# Reading an antibody interface with an XRE family regulator

The target is an XRE family transcriptional regulator from Lactobacillales, or possibly one domain of it.

Target sequence: MENDKKRRRPPYKELMAWMILNDVERKDFMKVLNLKDATLSHRLNGTGSDFTPSEIRVLVKTYGKKMLSLFYFDE

Starting antibody Fv: VH: EVQLVESGGGLVQPKGSLKLSCAASGFTFSDYNMNWVRQAPGKGLEWVARIRNKADNYVTYYADSVKDRFTISRDDSQSMLYLQMNNLKTEDTAMYYCVRIGPGYWGQGTSVTVSS VL: DIQMTQSPASLSASVGETVTITCRASGNIHNMIAWFQQKQGKSPQLLVYNADILADGVPSRFSGSGSGTQYSLKINSLQPEDFGSYYCQHLYETPYTFGGGTKLEIK

The two are predicted to dock like this:
């Protein structure tokens, strides 16, 4: 069933594209961030709470500092 | 310069076995997940199996149509991907492709014909 | 498991025409879709990934669009080298199923 999605912010489209291009599975993010699939979907699509600073630090530690640009923190 | 070269295809009888190989070059093989995709003559593409990289402990996944008959494996020291196919059926007749999904590198395929 | 329903199964068009191929997923795949071109006797080649991003070296006359469960591949100004088969594939979760394919023939 498609959720009734109220967007709070734009989807993380560049992050999702990066995952496909680099063959990083949703399960990888779920494991690394200790998130359930539905929660990850809300993070990625902007339909729930955002990634926390702690979660972003984990992704940066795991995949490198380039992750920062994928969260709209471009310099 | 990424290359994937499949081999090991051929003619085999039903209930027989065959092992396919894929030689990879041009990238650090142990860092990447790998897949097999097949295509029956005149038909569409079917994803067959996936093996995760070393960092993810080589976890494997299979299509229902091949589960318990096919085994995907890899040898990172030789940059080789394998597909052991047992209890073959005529429905397994296809071109078999070695695939690195990110960003979508495909080999040229190796042909498997299962016929009595 | 997510099924991909691709249409049309076959399509005839003339050089210079614009064609659109569609895929419907049985569940939300969150733009995790790739499009492939396969010429007769060759392995598939990636055209588009993440719904609308062109792979390196793919001509700009190809474009992808869609979201949720509905996705399309558009080919503007069809060229002779564009005929062949086209497939969508979702990459949301295993099994990474393909659409049934579209055979594009030159009229």
């Amino acid at each position: 069933m498609e959720n009734d999605k109220k967007r709070r912010r734009p989807p993380y489209k560049e992050l999702m594209a990066w995952m496909i291009l680099n063959d990083v599975e949703r399960k990888d993010f779920m494991k690394v961030l200790n998130l359930k699939d539905a929660t990850l979907s809300h993070r990625l699509n902007g339909t729930g709470s955002d990634f926390t600073p702690s979660e972003i630090r984990v992704l940066v530690k795991t995949y490198g500092k380039k992750m920062l640009s994928l969260f709209y923190f471009d310099e | 310069e990424v290359q994937l070269v499949e081999s090991g295809g051929g003619l085999v009888q039903p209930k027989g076995s065959l092992k396919l190989s894929c030689a990879a070059s041009g990238f650090t093989f142990s860092d990447y997940n790998m897949n097999w995709v097949r295509q029956a003559p005149g038909k569409g593409l079917e994803w067959v199996a996936r093996i995760r990289n070393k960092a993810d402990n080589y976890v494997t996944y299979y299509a229902d149509s091949v589960k318990d008959r096919f085994t995907i494996s890899r040898d990172d020291s030789q940059s080789m991907l394998y597909l052991q196919m047992n209890n073959l059926k005529t429905e397994d007749t296809a071109m078999y492709y070695c695939v690195r999904i990110g960003p979508g590198y495909w080999g040229q395929g190796t042909s498997v014909t299962v016929s009595s | 498991d997510i099924q991909m329903t691709q249409s049309p199964a076959s399509l005839s068009a003339s050089v210079g025409e614009t064609v659109t191929i569609t895929c419907r997923a049985s569940g939300n795949i969150h733009n995790m879709i790739a499009w492939f071109q396969q010429k007769q006797g060759k392995s598939p080649q990636l055209l588009v990934y993440n719904a609308d991003i062109l792979a390196d070296g793919v001509p700009s006359r190809f474009s992808g669009s869609g979201s949720g469960t509905q996705y399309s591949l558009k080919i503007n100004s069809l060229q002779p080298e564009d005929f062949g088969s086209y497939y969508c594939q979702h990459l949301y979760e295993t099994p990474y199923t393909f659409g049934g394919g579209t055979k594009l023939e030159i009229k």

HC and LC mark the antibody's heavy and light chains, each numbered sequentially. Residues without a chain label belong to the target. All structures and outcomes here come from computation, not from experiment.

The site includes helical residues K13, A17, I20, L21, R26, K27, D28, D37 and S41, and the loop D23, V24, E25. Initially, HC faces the acidic D23, E25 and D28, while LC covers the nonpolar A17, I20 and L21 and reaches R26. Each mutant is compared with the parent sequence, meaning the best design so far.

## 1. What does HC D56→E do?

Prediction: The mutant is level with the parent sequence, which stays. This CDR-H2 side chain lies near D28, and lengthening it still leaves two negative charges close together.

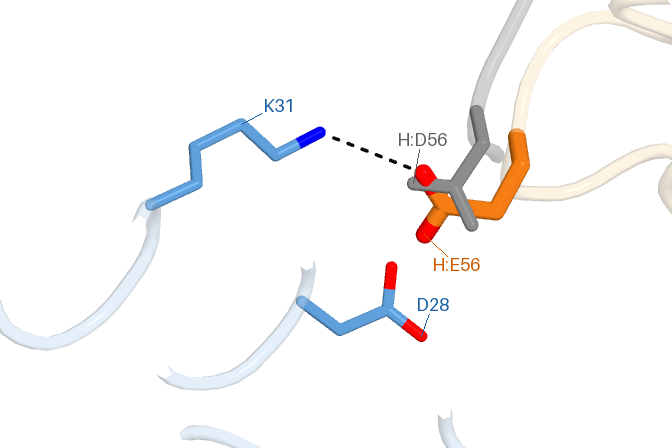
HC D56→E near D28 and K31, with the old side chain gray, the new one orange and target residues blue. In every panel, a dashed line is a polar contact in that particular model; the text goes by what most predictions agree on, which may be fewer bonds.

## 2. How does LC Y92→W fare?

Prediction: Expected affinity is about the same, and the substitution is dropped. In CDR-L3, tryptophan rests against R26 as tyrosine does but loses the hydrogen bond to D37, suggesting that this bond contributes little.

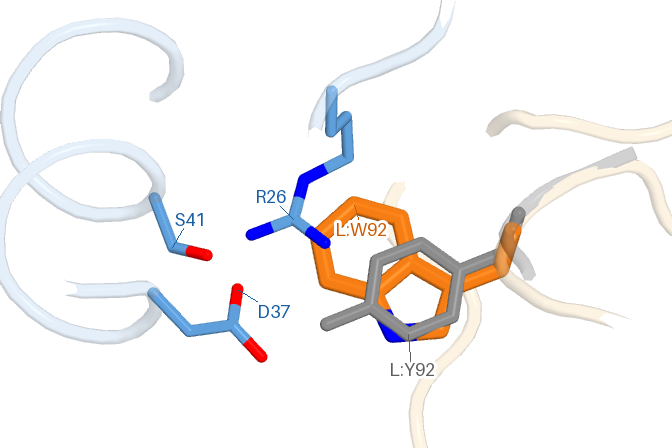
LC Y92→W with R26, D37 and S41.

## 3. What follows from LC H30→L?

Prediction: This is a better predicted binder and becomes the parent sequence. The CDR-L1 histidine only grazes M16, R26, S41 and N45, whereas leucine settles against S41 and N45. That closer fit may explain the gain, although LC Y92 also switches its hydrogen bond from D37 to R26.

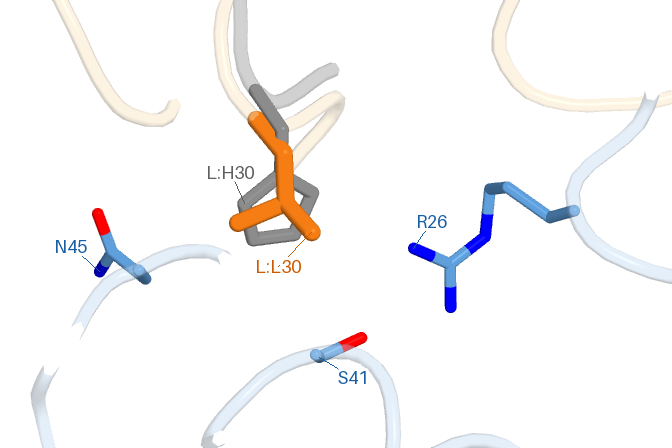
LC H30→L with R26, S41 and N45.

## 4. How does HC R52→H compare?

Prediction: The mutant comes out far behind in the prediction and is discarded. The CDR-H2 arginine lies along E25 and forms salt bridges with E25 and D28. Histidine, shorter and mostly uncharged, manages only a hydrogen bond to E25. Losing the charge pairing probably outweighs a new hydrogen bond from LC Y96 to E25.

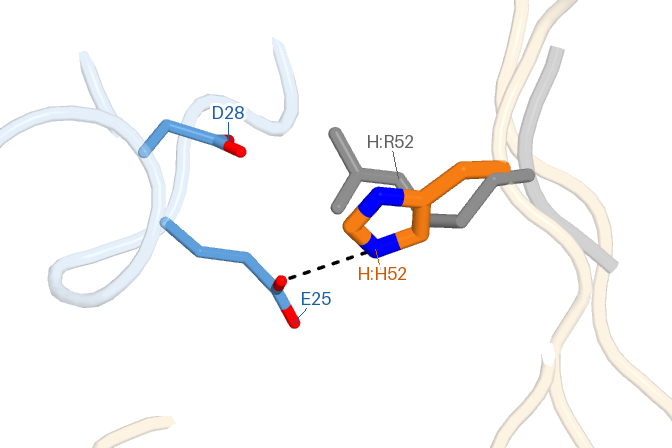
HC R52→H with E25 and D28.

## 5. What happens with LC Y96→L?

Prediction: The substitution is expected to reduce affinity sharply, so tyrosine stays. This CDR-L3 residue only brushes E25. Leucine has no stable contact, and HC R52 stops lying against E25. Such small changes hardly explain the loss, though the ring may support neighboring side chains.

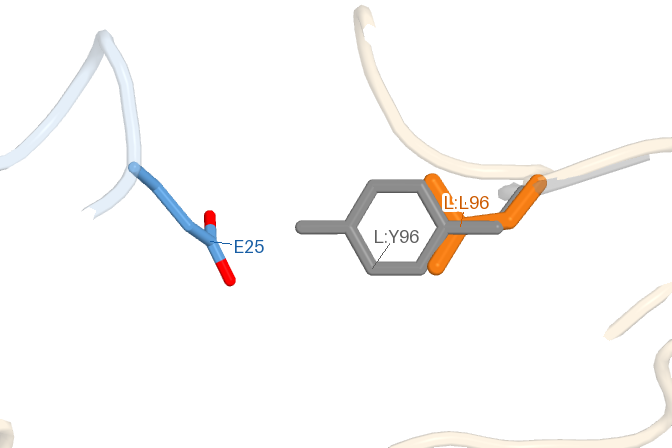
LC Y96→L beside E25.

## 6. What is the effect of LC Y92→I?

Prediction: A poorer predicted binder results, and the parent sequence stands. Isoleucine still meets R26 but cannot hydrogen bond to it. LC L30 loses S41 and LC N50 loses its bond to the K13 backbone, while HC P103 gains contact with L21. Branching close to the backbone may disturb how the loops sit.

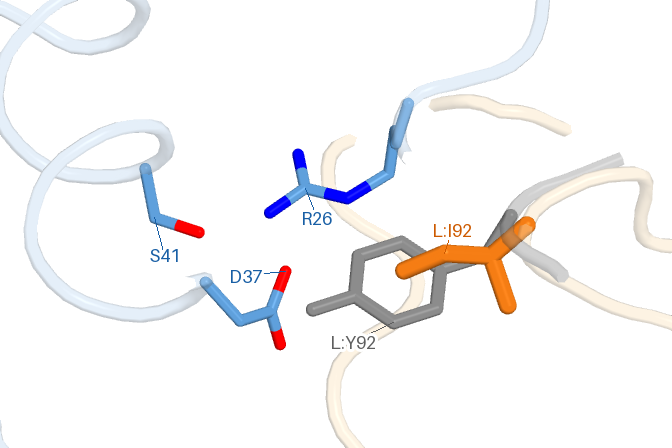
LC Y92→I with R26, D37 and S41.

## 7. What do HC R52→L, LC L30→M, LC D52→E and LC Y96→I do together?

Prediction: The combination falls far behind in the prediction, and none of it is kept. The model cannot place this antibody reliably, so its contacts are unknown. In the parent sequence, HC R52 pairs with E25 and D28, LC L30 meets S41 and N45, LC D52 in CDR-L2 pairs with K13, and LC Y96 skims E25. Replacing HC R52 or LC Y96 alone is already costly, making them plausible causes, but the effects cannot be separated.

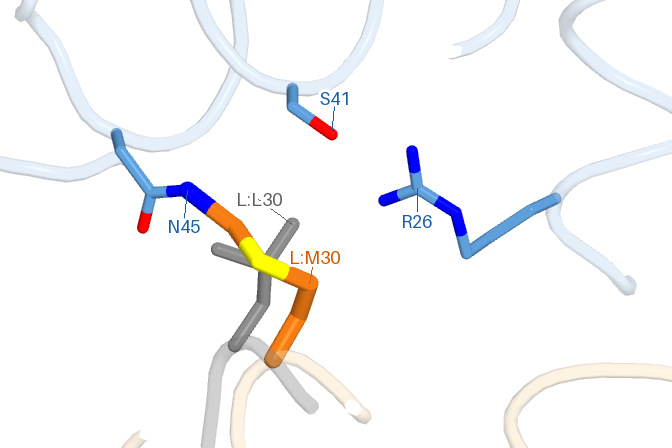
LC L30→M with R26, S41 and N45.

## 8. Where does LC M32→R lead?

Prediction: The mutant comes out ahead in the prediction and is carried forward. Like methionine, this CDR-L1 arginine lies against I20 and R26, but it adds a hydrogen bond to the V24 backbone. A long aliphatic stem ending in hydrogen-bond donors seems to suit this spot, despite the positive charge of R26. Elsewhere, HC P103 meets L21 and LC Y92 regains D37, while LC N50 releases the K13 backbone.

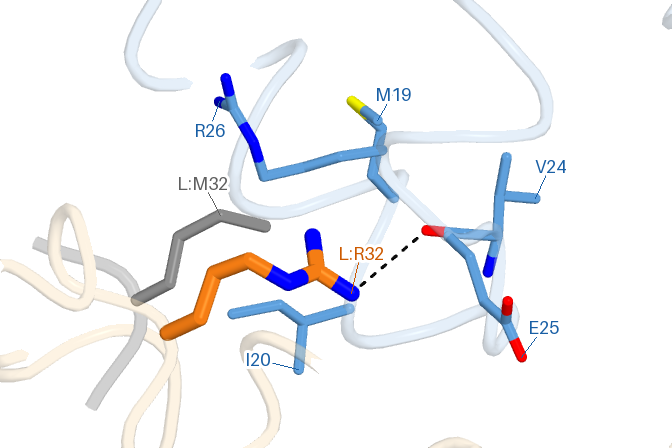
LC M32→R with M19, I20, V24, E25 and R26.

## 9. How does LC Y92→L fare?

Prediction: Leucine is expected to enhance affinity and joins the parent sequence. It gives up the hydrogen bond to D37 and hardly reaches R26, so its own contacts do not explain the gain. LC L30 now meets R26 and the framework residue LC Y49 reaches A17, while HC N33 and HC R52 lie less closely against D23 and E25. The interface may be resettling. The contrast with isoleucine could reflect shape or the arrival of LC R32.

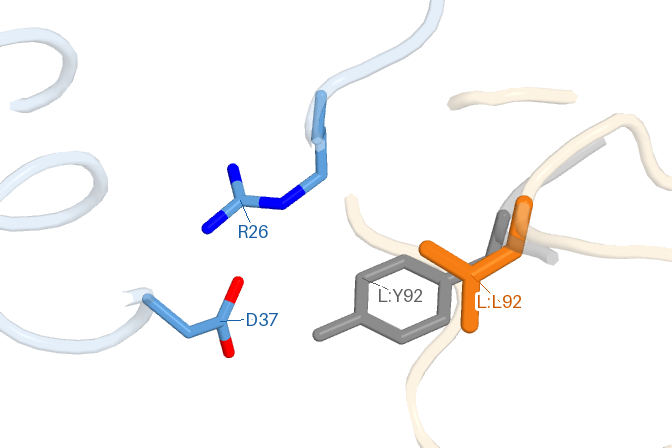
LC Y92→L with R26 and D37.

## 10. What does HC N33→H do?

Prediction: Modelled affinity hardly moves, and asparagine stays. In CDR-H1, it hydrogen bonds to the side chain and backbone of D23, whereas histidine simply leans on that residue. The two kinds of contact appear to serve about equally.

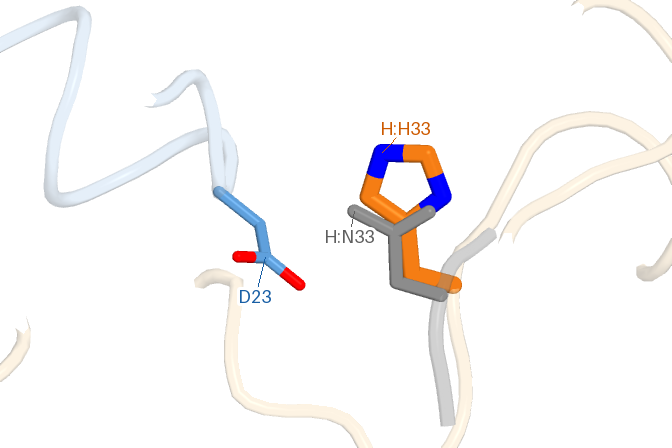
HC N33→H beside D23.

## 11. What comes of combining HC N33→H, HC D56→E, HC P103→S and LC L30→H?

Prediction: This mutant is a better predicted binder, and all four substitutions are carried forward. HC H33 leans on D23 in place of hydrogen bonding, and HC E56 remains near D28. In CDR-H3, serine only skims I20 and L21, where proline rested on L21. The restored LC H30 meets R26, as leucine did.

Elsewhere, LC L91 gains I20 and LC E93 forms a salt bridge with K27. HC R52 leaves the like charge of K27, though HC R50 loses E25 and HC Y61 loses its hydrogen bond to K27. Better charge matching around K27 may help, but no single substitution can be credited. The first two made little difference alone in earlier backgrounds.

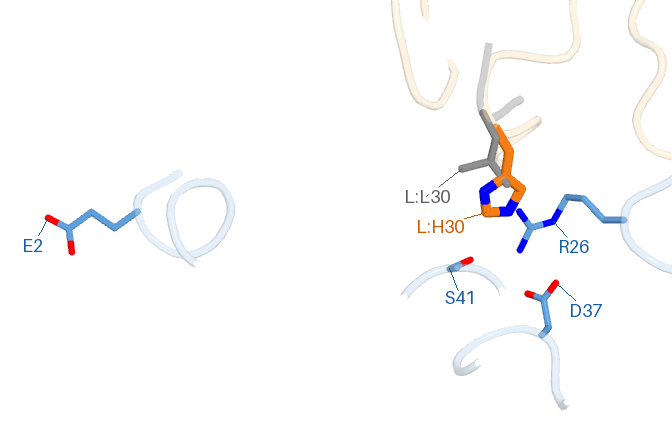
LC L30→H with E2, R26, D37 and S41.

## 12. How does LC L92→E compare?

Prediction: The two designs are about even, so leucine remains. Where leucine grazes E25 and R26, glutamate forms a salt bridge with R26, and LC H30 gains a hydrogen bond to R26. The cost of stripping water from charged groups may cancel the benefit.

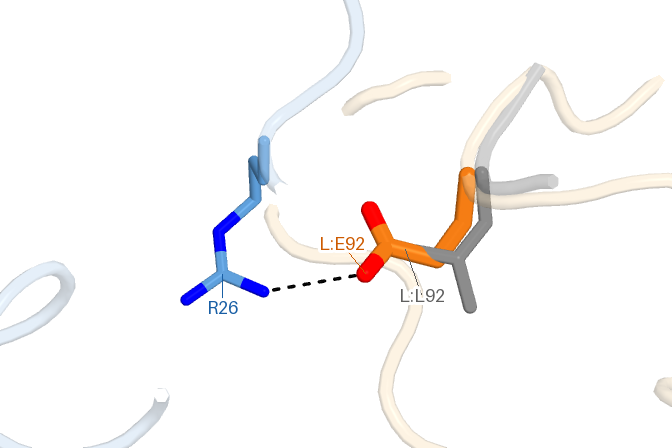
LC L92→E beside R26.

## 13. What follows from HC I101→V?

Prediction: No real change in affinity is expected, and the parent sequence is retained. In CDR-H3, valine sits against D23, which isoleucine only brushes. A nonpolar side chain probably has little to offer this acidic residue either way.

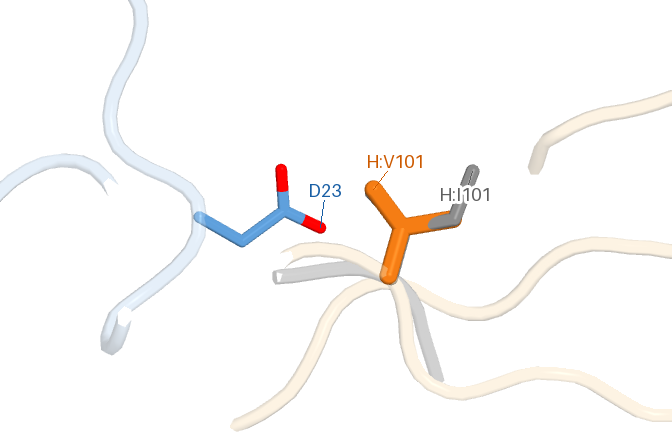
HC I101→V beside D23.

## 14. What do HC R52→K, HC S103→N, LC Y49→M and LC Y96→F do together?

Prediction: The result is a much poorer predicted binder and is set aside. Lysine pairs with E25 instead of D28 and approaches the like-charged K27. Asparagine makes closer contact with L21 than serine does. Methionine keeps I20 and L21 but loses A17, and phenylalanine lacks the hydroxyl that now bonds LC Y96 to E25. LC R32 and LC L91 also lose I20, and LC E93 loses K27. The damage is spread out and cannot be assigned to one substitution.

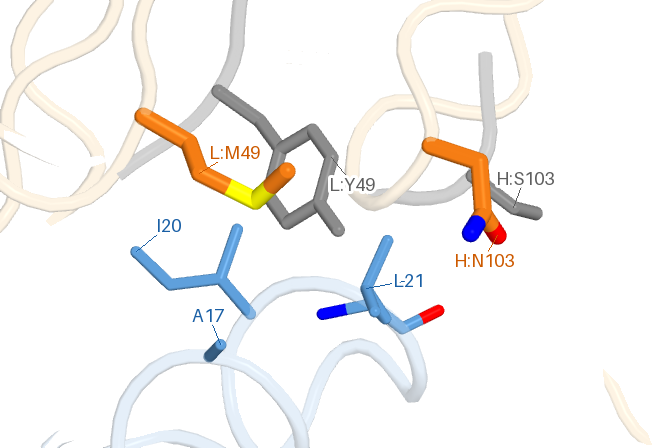
LC Y49→M and HC S103→N with A17, I20 and L21.

## 15. What comes of combining LC R32→G, LC Y49→F, LC L92→M and LC Y96→F?

Prediction: Together they are expected to reduce affinity greatly, and none is adopted. Glycine abandons I20, R26 and the V24 backbone. LC F49 preserves contact with A17, I20 and L21, but LC M92 loses leucine's faint contacts and LC F96 loses the bond to E25. LC L91 again lets go of I20, and LC E93 of K27. The changes at LC 32 and LC 96 are likely contributors, though neither is isolated.

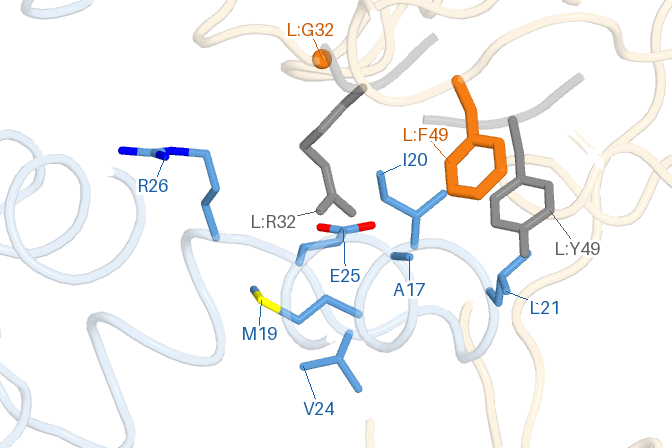
LC Y49→F and LC R32→G with A17, M19, I20, L21, V24, E25 and R26.

## 16. What happens with LC R32→F?

Prediction: The mutant comes out far behind in the prediction, so arginine stays. Phenylalanine touches M19 as well as I20 and R26, but cannot hydrogen bond to the V24 backbone. LC L91 loses I20 and LC E93 loses K27, suggesting that the rigid ring also shifts CDR-L3.

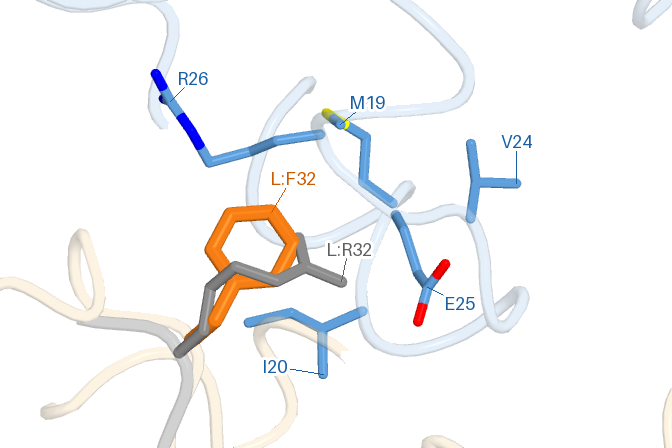
LC R32→F with M19, I20, V24, E25 and R26.

## The resulting design

The best design is mutant 11, a far better predicted binder than the starting antibody, with a confidently modelled interface. It carries HC N33→H, HC D56→E, HC P103→S, LC M32→R and LC Y92→L, with LC 30 back at histidine.

Final sequence: VH: EVQLVESGGGLVQPKGSLKLSCAASGFTFSDYHMNWVRQAPGKGLEWVARIRNKAENYVTYYADSVKDRFTISRDDSQSMLYLQMNNLKTEDTAMYYCVRIGSGYWGQGTSVTVSS VL: DIQMTQSPASLSASVGETVTITCRASGNIHNRIAWFQQKQGKSPQLLVYNADILADGVPSRFSGSGSGTQYSLKINSLQPEDFGSYYCQHLLETPYTFGGGTKLEIK

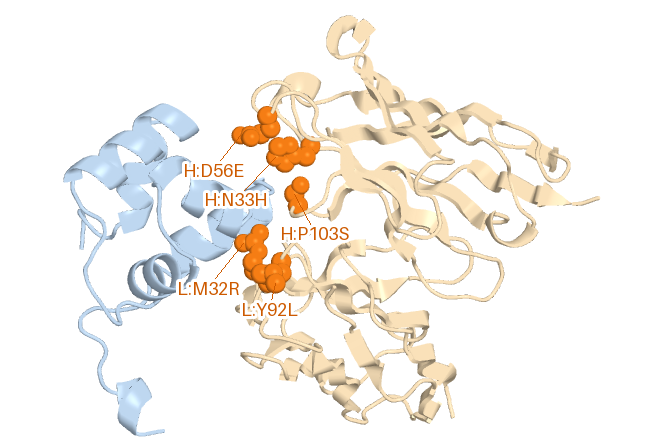
The whole final complex, with the target pale blue, the antibody pale orange and side chains that differ from the start as orange spheres.

## What this target wants

The predictions favor arginine at HC 52 facing the acidic E25 and D28, and tyrosine at LC 96 beside E25. At LC 32 they favor arginine, which lies across I20 and R26 while bonding to the V24 backbone.

The best model also covers A17, I20 and L21 with aromatic and aliphatic side chains, notably LC Y49, LC I53 and LC L91. It pairs HC R50 with D23 and LC E93 with K27. None of these positions is tested by a single substitution.

There is more freedom at HC 33, HC 56 and HC 101, where the alternatives tried alone change little. At LC 92, leucine and glutamate do about equally well, while the preferred residue at LC 30 may depend on its neighbors.

The predictions argue against histidine at HC 52, leucine at LC 96, phenylalanine at LC 32 and, less strongly, isoleucine at LC 92. Every mutant that replaces HC R52, LC Y96 or the acquired LC R32 is a much poorer predicted binder, so those are the side chains to preserve.